Sequence changes in a minibinder against 5-formyltetrahydrofolate cyclo-ligase

The target is 5-formyltetrahydrofolate cyclo-ligase from Burkholderiales.

Target sequence: MRKALLAARRALPDTTRAGWDAVIAQRLLDWCAQENVKELGVYWPLHGEPDLHGAYVQLAARGVALSLPVVLEKHAPLAFSDWTPGEPMVKDGMGVAVPARLRLRPAPATLLVPCLGFNEERYRLGYGGGYYDRTLEHAPRPRTLGVAYGCLKASFASGTYDIALDHVVTEGDLY

Starting binder sequence: NNEILDDFEMPDLKLETIEDYAEEYGFTEEQHADFYSEFRFSFAEYGADVTNEDQLLEFMREVLEEFLEENQ

Co-folded model of the target and the binder:
Amino acid sequence: MRKALLAARRALPDTTRAGWDAVIAQRLLDWCAQENVKELGVYWPLHGEPDLHGAYVQLAARGVALSLPVVLEKHAPLAFSDWTPGEPMVKDGMGVAVPARLRLRPAPATLLVPCLGFNEERYRLGYGGGYYDRTLEHAPRPRTLGVAYGCLKASFASGTYDIALDHVVTEGDLY
Amino acid sequence: NNEILDDFEMPDLKLETIEDYAEEYGFTEEQHADFYSEFRFSFAEYGADVTNEDQLLEFMREVLEEFLEENQ
């Protein structure tokens, strides 16, 4: 299933992505305002993921404390670093950018979760590394907003111990 | 300095190749996560000289061979 979803996402035209990214970005901004989000763990987009950097800049300007996930240990929950848009960055082995100077902090109260796929019950299909899953098993659990394009909604069964996302935002809906 | 930037990250090829290996070798969910992490750290440490698709696939195959030896 992951291969089919990766291929479908890669096949999206650049102009379609740009339009959908703008809609998702606006939905994220509206949701953060409505939910009074004060701190938000965001994600650095891999190629093909929704690029929400414009929204991140606006959230930072509103005083929302942003952080990025950092993979520090194999098979562990994500660490998080404070992040200011525009600071120096380095890329990890998957091409995900992280701050060149880490300022580690506890998991934020609210977390964006990039989804390769999601289902009707808001269970997420990720890339298979398990880092977000391990992070969400910890208490206190962050409030989650999944991010995906609507065409990556799929039918699949969740595992017994999977944790559904609280919401998922796409260009078409907020679930 | 300027020549090592950029386009080469190819995260889709990395992710698709991991799925291909998981299918071919029948990885469990744990083995999939183990290999994903092993590749991610190995490439961060040793991947600087990888500059094209063929070299990436060769690098990933070497990581796979070591992984299979260690996980028997």

All structures here, and the effect of every change, come from computational prediction rather than measurement.

Step 1. S37H, in helix 2 of the starting binder, makes predicted binding weaker. The serine sits against target K74 and hydrogen-bonds to target Y131. Histidine keeps both interactions and also reaches the target's H75 and G129, but binder F41 loses touch with target L72. The ring may be too large to fit without shifting its neighbours, and added contacts need not mean a better fit. The starting design remains the template, the best design so far and the one on which the next change is made.

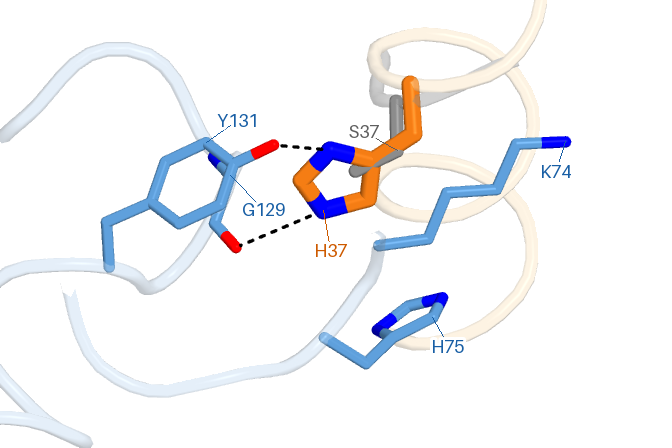
S37H is shown with the old side chain in gray, the new one in orange, and target residues K74, H75, G129 and Y131 in blue. These views use one predicted model apiece and draw its polar contacts as dashes; the text goes by what most predictions agree on, which may be fewer bonds.

Step 2. With F43N, further along helix 2, computed binding is essentially unchanged. The phenylalanine rests on G93 in a target loop, and asparagine stays against that glycine while hydrogen-bonding to its backbone. Glycine leaves its backbone accessible, so a polar contact can plausibly stand in for the ring. The template keeps F43.

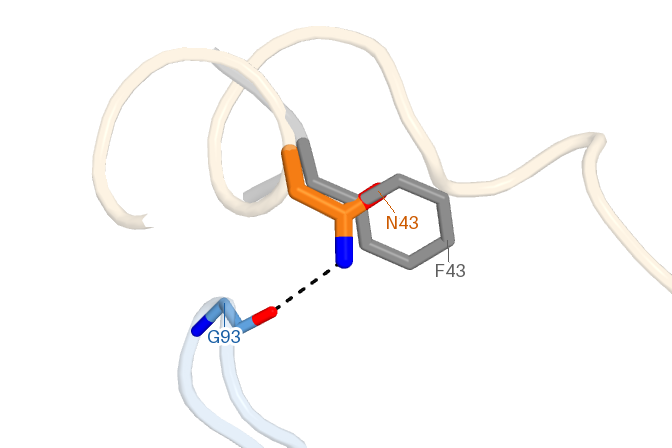
F43N is shown beside target G93.

Step 3. R40F, also in helix 2, comes out ahead in the prediction. The arginine lies against target V71 and M94 and forms a salt bridge with target D92. Phenylalanine gives up the bridge but touches all three residues, as well as target G93. Elsewhere, binder E16 leaves target L6, and binder E23 loses its salt bridge to target K3. The likely reading is that the nonpolar valine and methionine suit an aromatic ring well enough to outweigh these losses. R40F enters the template.

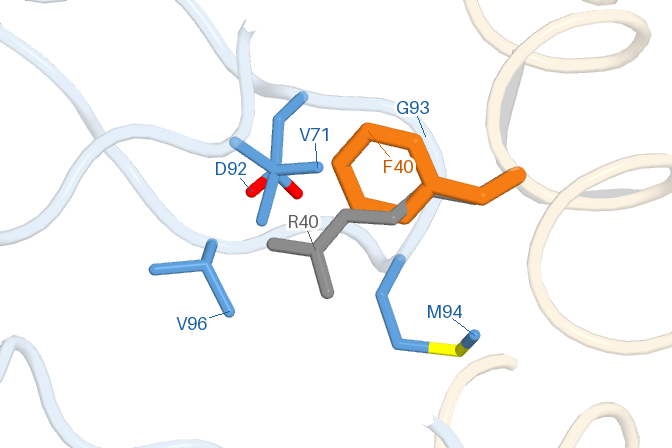
R40F is shown among target V71, D92, G93, M94 and V96.

Step 4. F43G gives a poorer predicted binder than the new template. Without a side chain, this helix 2 position no longer holds target G93. Binder L15 also loses target M94, and binder E19 its salt bridge to target R2, although the bridge from binder E23 to target K3 returns. Since asparagine is tolerated here, the ring itself is probably dispensable. The cost may come from losing the contact altogether, or from glycine loosening the helix. The change is dropped.

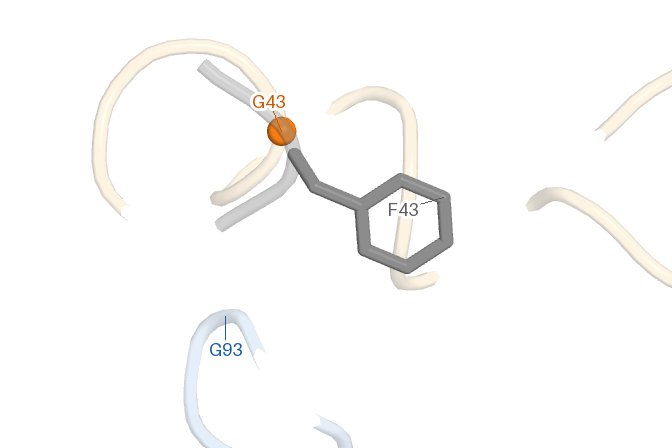
F43G is shown next to target G93.

Step 5. A44E, in helix 2, leaves the prediction about level. Alanine only grazes target G93, whereas the longer glutamate lies against target D92 and G93 and hydrogen-bonds to the glycine's backbone. Placing a negative charge near an aspartate may cancel what those contacts offer. The template is not updated.

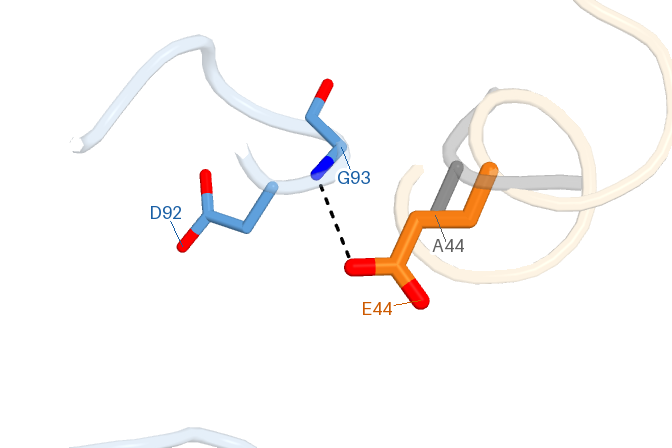
A44E is shown with target D92 and G93.

Step 6. S37W sends computed binding down sharply. Tryptophan stays against target K74 and spreads over the target's V71, G129 and Y131, trading serine's hydrogen bond to Y131 for one to the G129 backbone. Binder E16 also regains target L6. Both histidine and tryptophan touch more of the target yet do worse, the larger ring by more, which suggests that helix 2 needs a small residue here to seat properly. S37 stays.

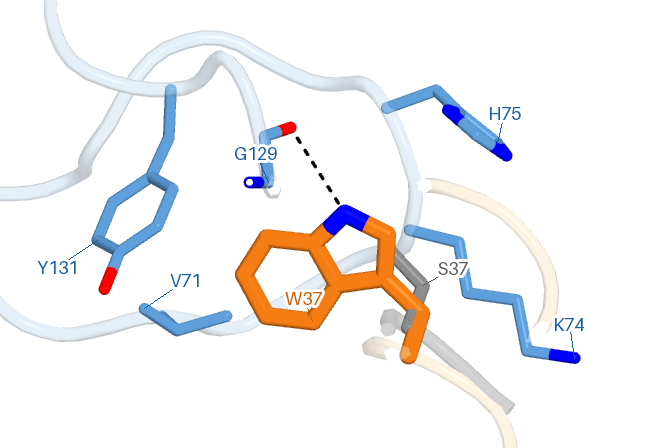
S37W is shown among target V71, K74, H75, G129 and Y131.

Step 7. After F39V, in helix 2, predicted binding is much the same. Valine touches target M94 as phenylalanine does, although binder L15 loses its own contact with that methionine. A smaller nonpolar side chain appears sufficient here but brings no advantage, so the template retains F39.

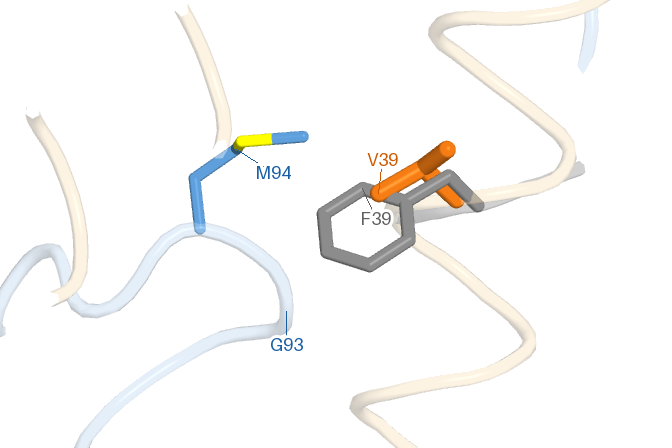
F39V is shown near target G93 and M94.

Step 8. F8D, in helix 1, comes out neither ahead nor behind in the prediction. In this template the phenylalanine has no consistent partner on the target, while aspartate meets H47 in a target loop. That such different side chains fare alike suggests that the position contributes little at this stage. F8 is kept.

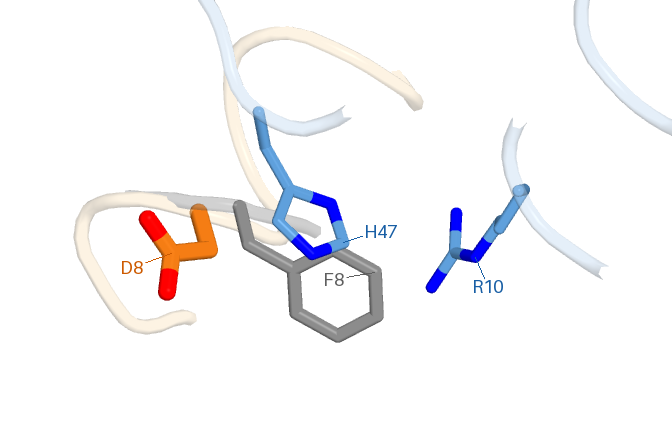
F8D is shown with target R10 and H47.

Step 9. A33Q, in helix 2, makes no clear difference to computed binding. Alanine just brushes the target's H75, G128 and G129. Glutamine extends along target G129 and G130 and hydrogen-bonds to target R134, while binder Y36 picks up target G128. The new hydrogen bond may do little more than replace bonds to water. The template keeps its alanine.

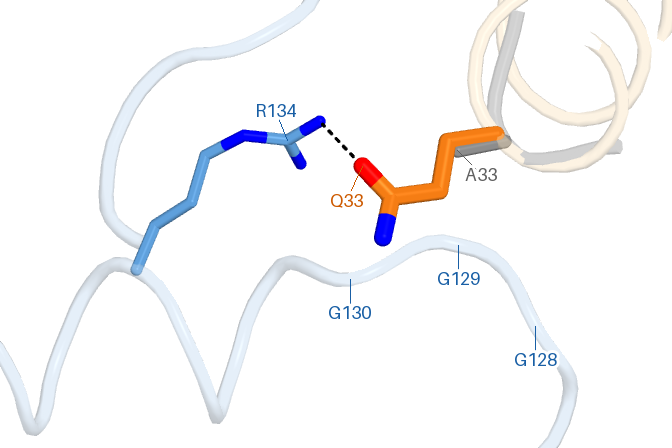
A33Q is shown alongside target G128, G129, G130 and R134.

Step 10. D20H in helix 1, together with Y36N, F39N and F40M in helix 2, gives a far poorer predicted binder. In the template, D20 forms a salt bridge with target K3, and the binder's Y36, F39 and F40 gather around target M94. Y36 also lies against the target's Y127, G129 and Y131. The variant cannot be placed reliably on the target, so its contacts are unknown. Stripping the aromatic rings from around the methionine is a plausible cause, but no single change can be blamed. None is carried forward.

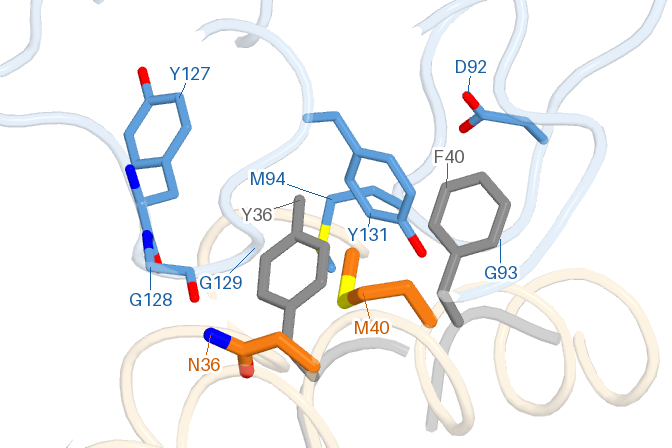
Y36N and F40M are laid onto the earlier design's pose, near target D92, G93, M94, Y127, G128, G129 and Y131.

Step 11. Predicted binding is much weaker with L15R, in helix 1. The leucine nestles among the target's L6, M94 and Y127, a largely nonpolar group. With arginine, the prediction finds no dependable arrangement of the complex. A long, charged side chain probably cannot occupy that spot without crowding it or burying its charge. L15 remains in the template.

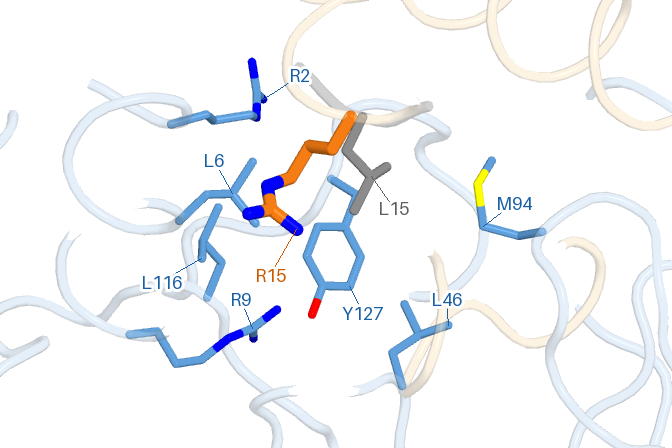
L15R is laid onto the earlier design's pose, among target residues including R2, L6, R9, M94 and Y127.

Step 12. With P11A, in helix 1, computed binding goes up. Alanine touches target L46 just as proline does, so the differences lie elsewhere. Binder F8 now meets target L46, binder L15 reaches target H47, and binder E23 pairs with target K3. Meanwhile, binder E19 loses its salt bridge to target R2, and binder Y36 leaves target Y127. Proline cannot donate a backbone hydrogen bond, so alanine may allow a more regular helix that settles better against the target loop. P11A joins R40F in the template.

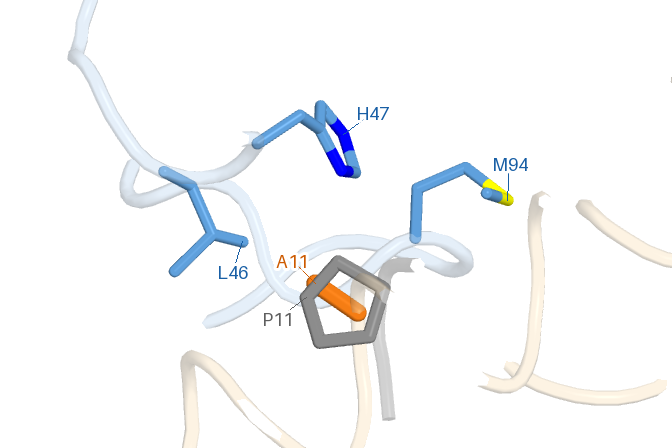
P11A is shown with target L46, H47 and M94.

Step 13. D7G, also in helix 1, falls behind in the prediction. The aspartate forms a salt bridge with K91 on a target strand, and glycine makes no lasting contact. Binder E19 and Y36 recover the contacts lost in the previous step, but binder E23 loses its bridge to target K3, and binder A33 its backbone hydrogen bond with target G128. The missing charge pair, a more flexible helix, or both could account for the decline. D7 is retained.

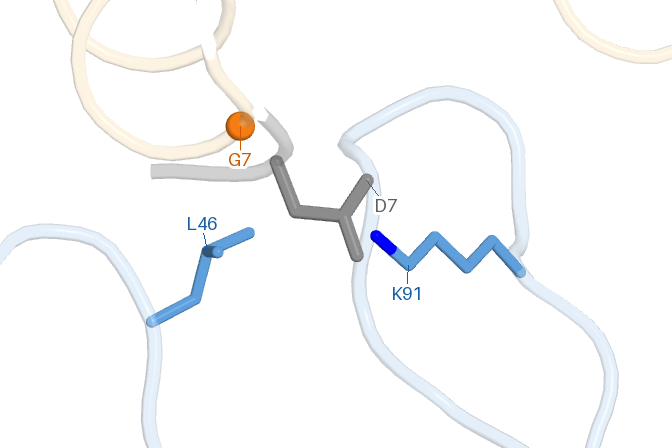
D7G is shown near target L46 and K91.

Step 14. E69K, in helix 3, leaves predicted binding about where it was. Neither glutamate nor lysine makes a stable contact with the target, which is presumably why reversing the charge matters so little. The template is unchanged.

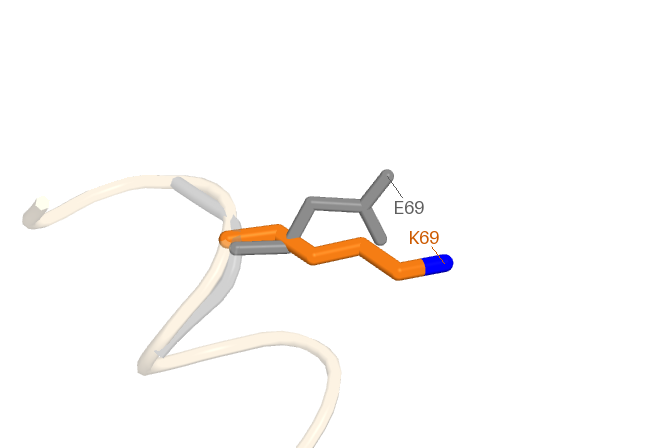
E69K is shown with no target residue close enough to be drawn.

Step 15. E19I in helix 1, S42A and A44E in helix 2, and N52T in a loop together make a better predicted binder. Isoleucine lies against target R2 and K3, as the glutamate did, and may suit the hydrocarbon stems of those side chains. Binder E44 again reaches target D92 and hydrogen-bonds to the backbone of target G93. Binder positions 42 and 52 have no regular target contact before or after.
Elsewhere, binder D12 gains a hydrogen bond to target H47, binder I18 meets target M94, and binder H32 meets target R2. H32 also loses its hydrogen bond to the backbone of target G128, and binder A33 leaves target G129. A44E alone made no difference on an earlier template, and the other changes are never tried singly, so the gain belongs to the group. All four are carried forward.

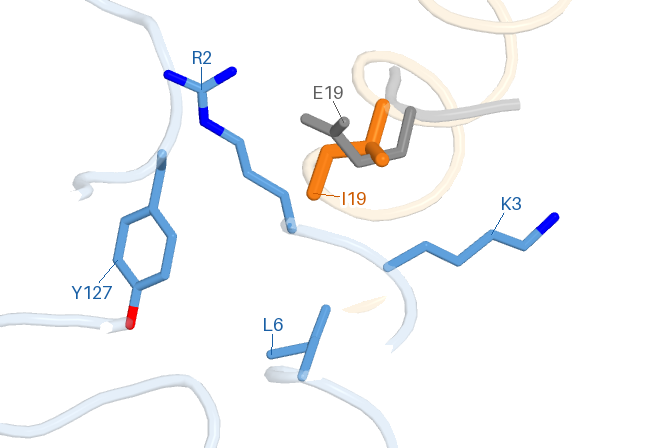
E19I is shown with target R2, K3, L6 and Y127.

The best design overall carries P11A, E19I, R40F, S42A, A44E and N52T. Its predicted binding is far stronger than that of the starting design, and its interface is modelled with confidence.

Final binder sequence: NNEILDDFEMADLKLETIIDYAEEYGFTEEQHADFYSEFFFAFEEYGADVTTEDQLLEFMREVLEEFLEENQ

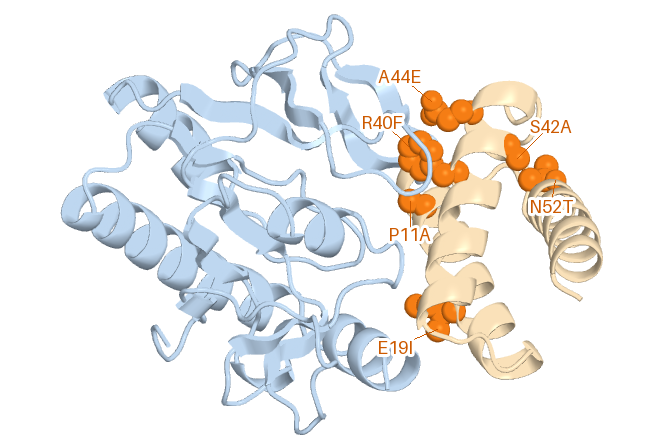
The whole final complex is shown with the target in pale blue, the binder in pale orange, and the side chains that differ from the start as orange spheres.

Against this target, the predictions favor a nonpolar core built by helices 1 and 2 around target M94, involving binder L15, I18, Y36, F39 and F40. Leucine at 15 and phenylalanine at 40 are each preferred to arginine, while 39 accepts valine as well as phenylalanine. Beside the core, binder F41 covers target V71 through K74, although it is never varied. Binder position 37 does best with the small serine, which hydrogen-bonds to target Y131. Position 43 favors a side chain that reaches target G93, whether aromatic or polar, and position 11 favors alanine over proline.

Around the edge, the predicted complex pairs acidic binder residues with basic target ones: D7 with K91, D12 and E16 with R10, D20 with K3, E29 with R2, and E38 with K74. Of these, only D7 is tested alone. The predictions argue against bulky rings at binder position 37, arginine at 15, glycine at 7 or 43, and replacing D20 and the aromatic residues at 36, 39 and 40 all at once. They show little reward for simply adding a hydrogen bond at 33, 43 or 44.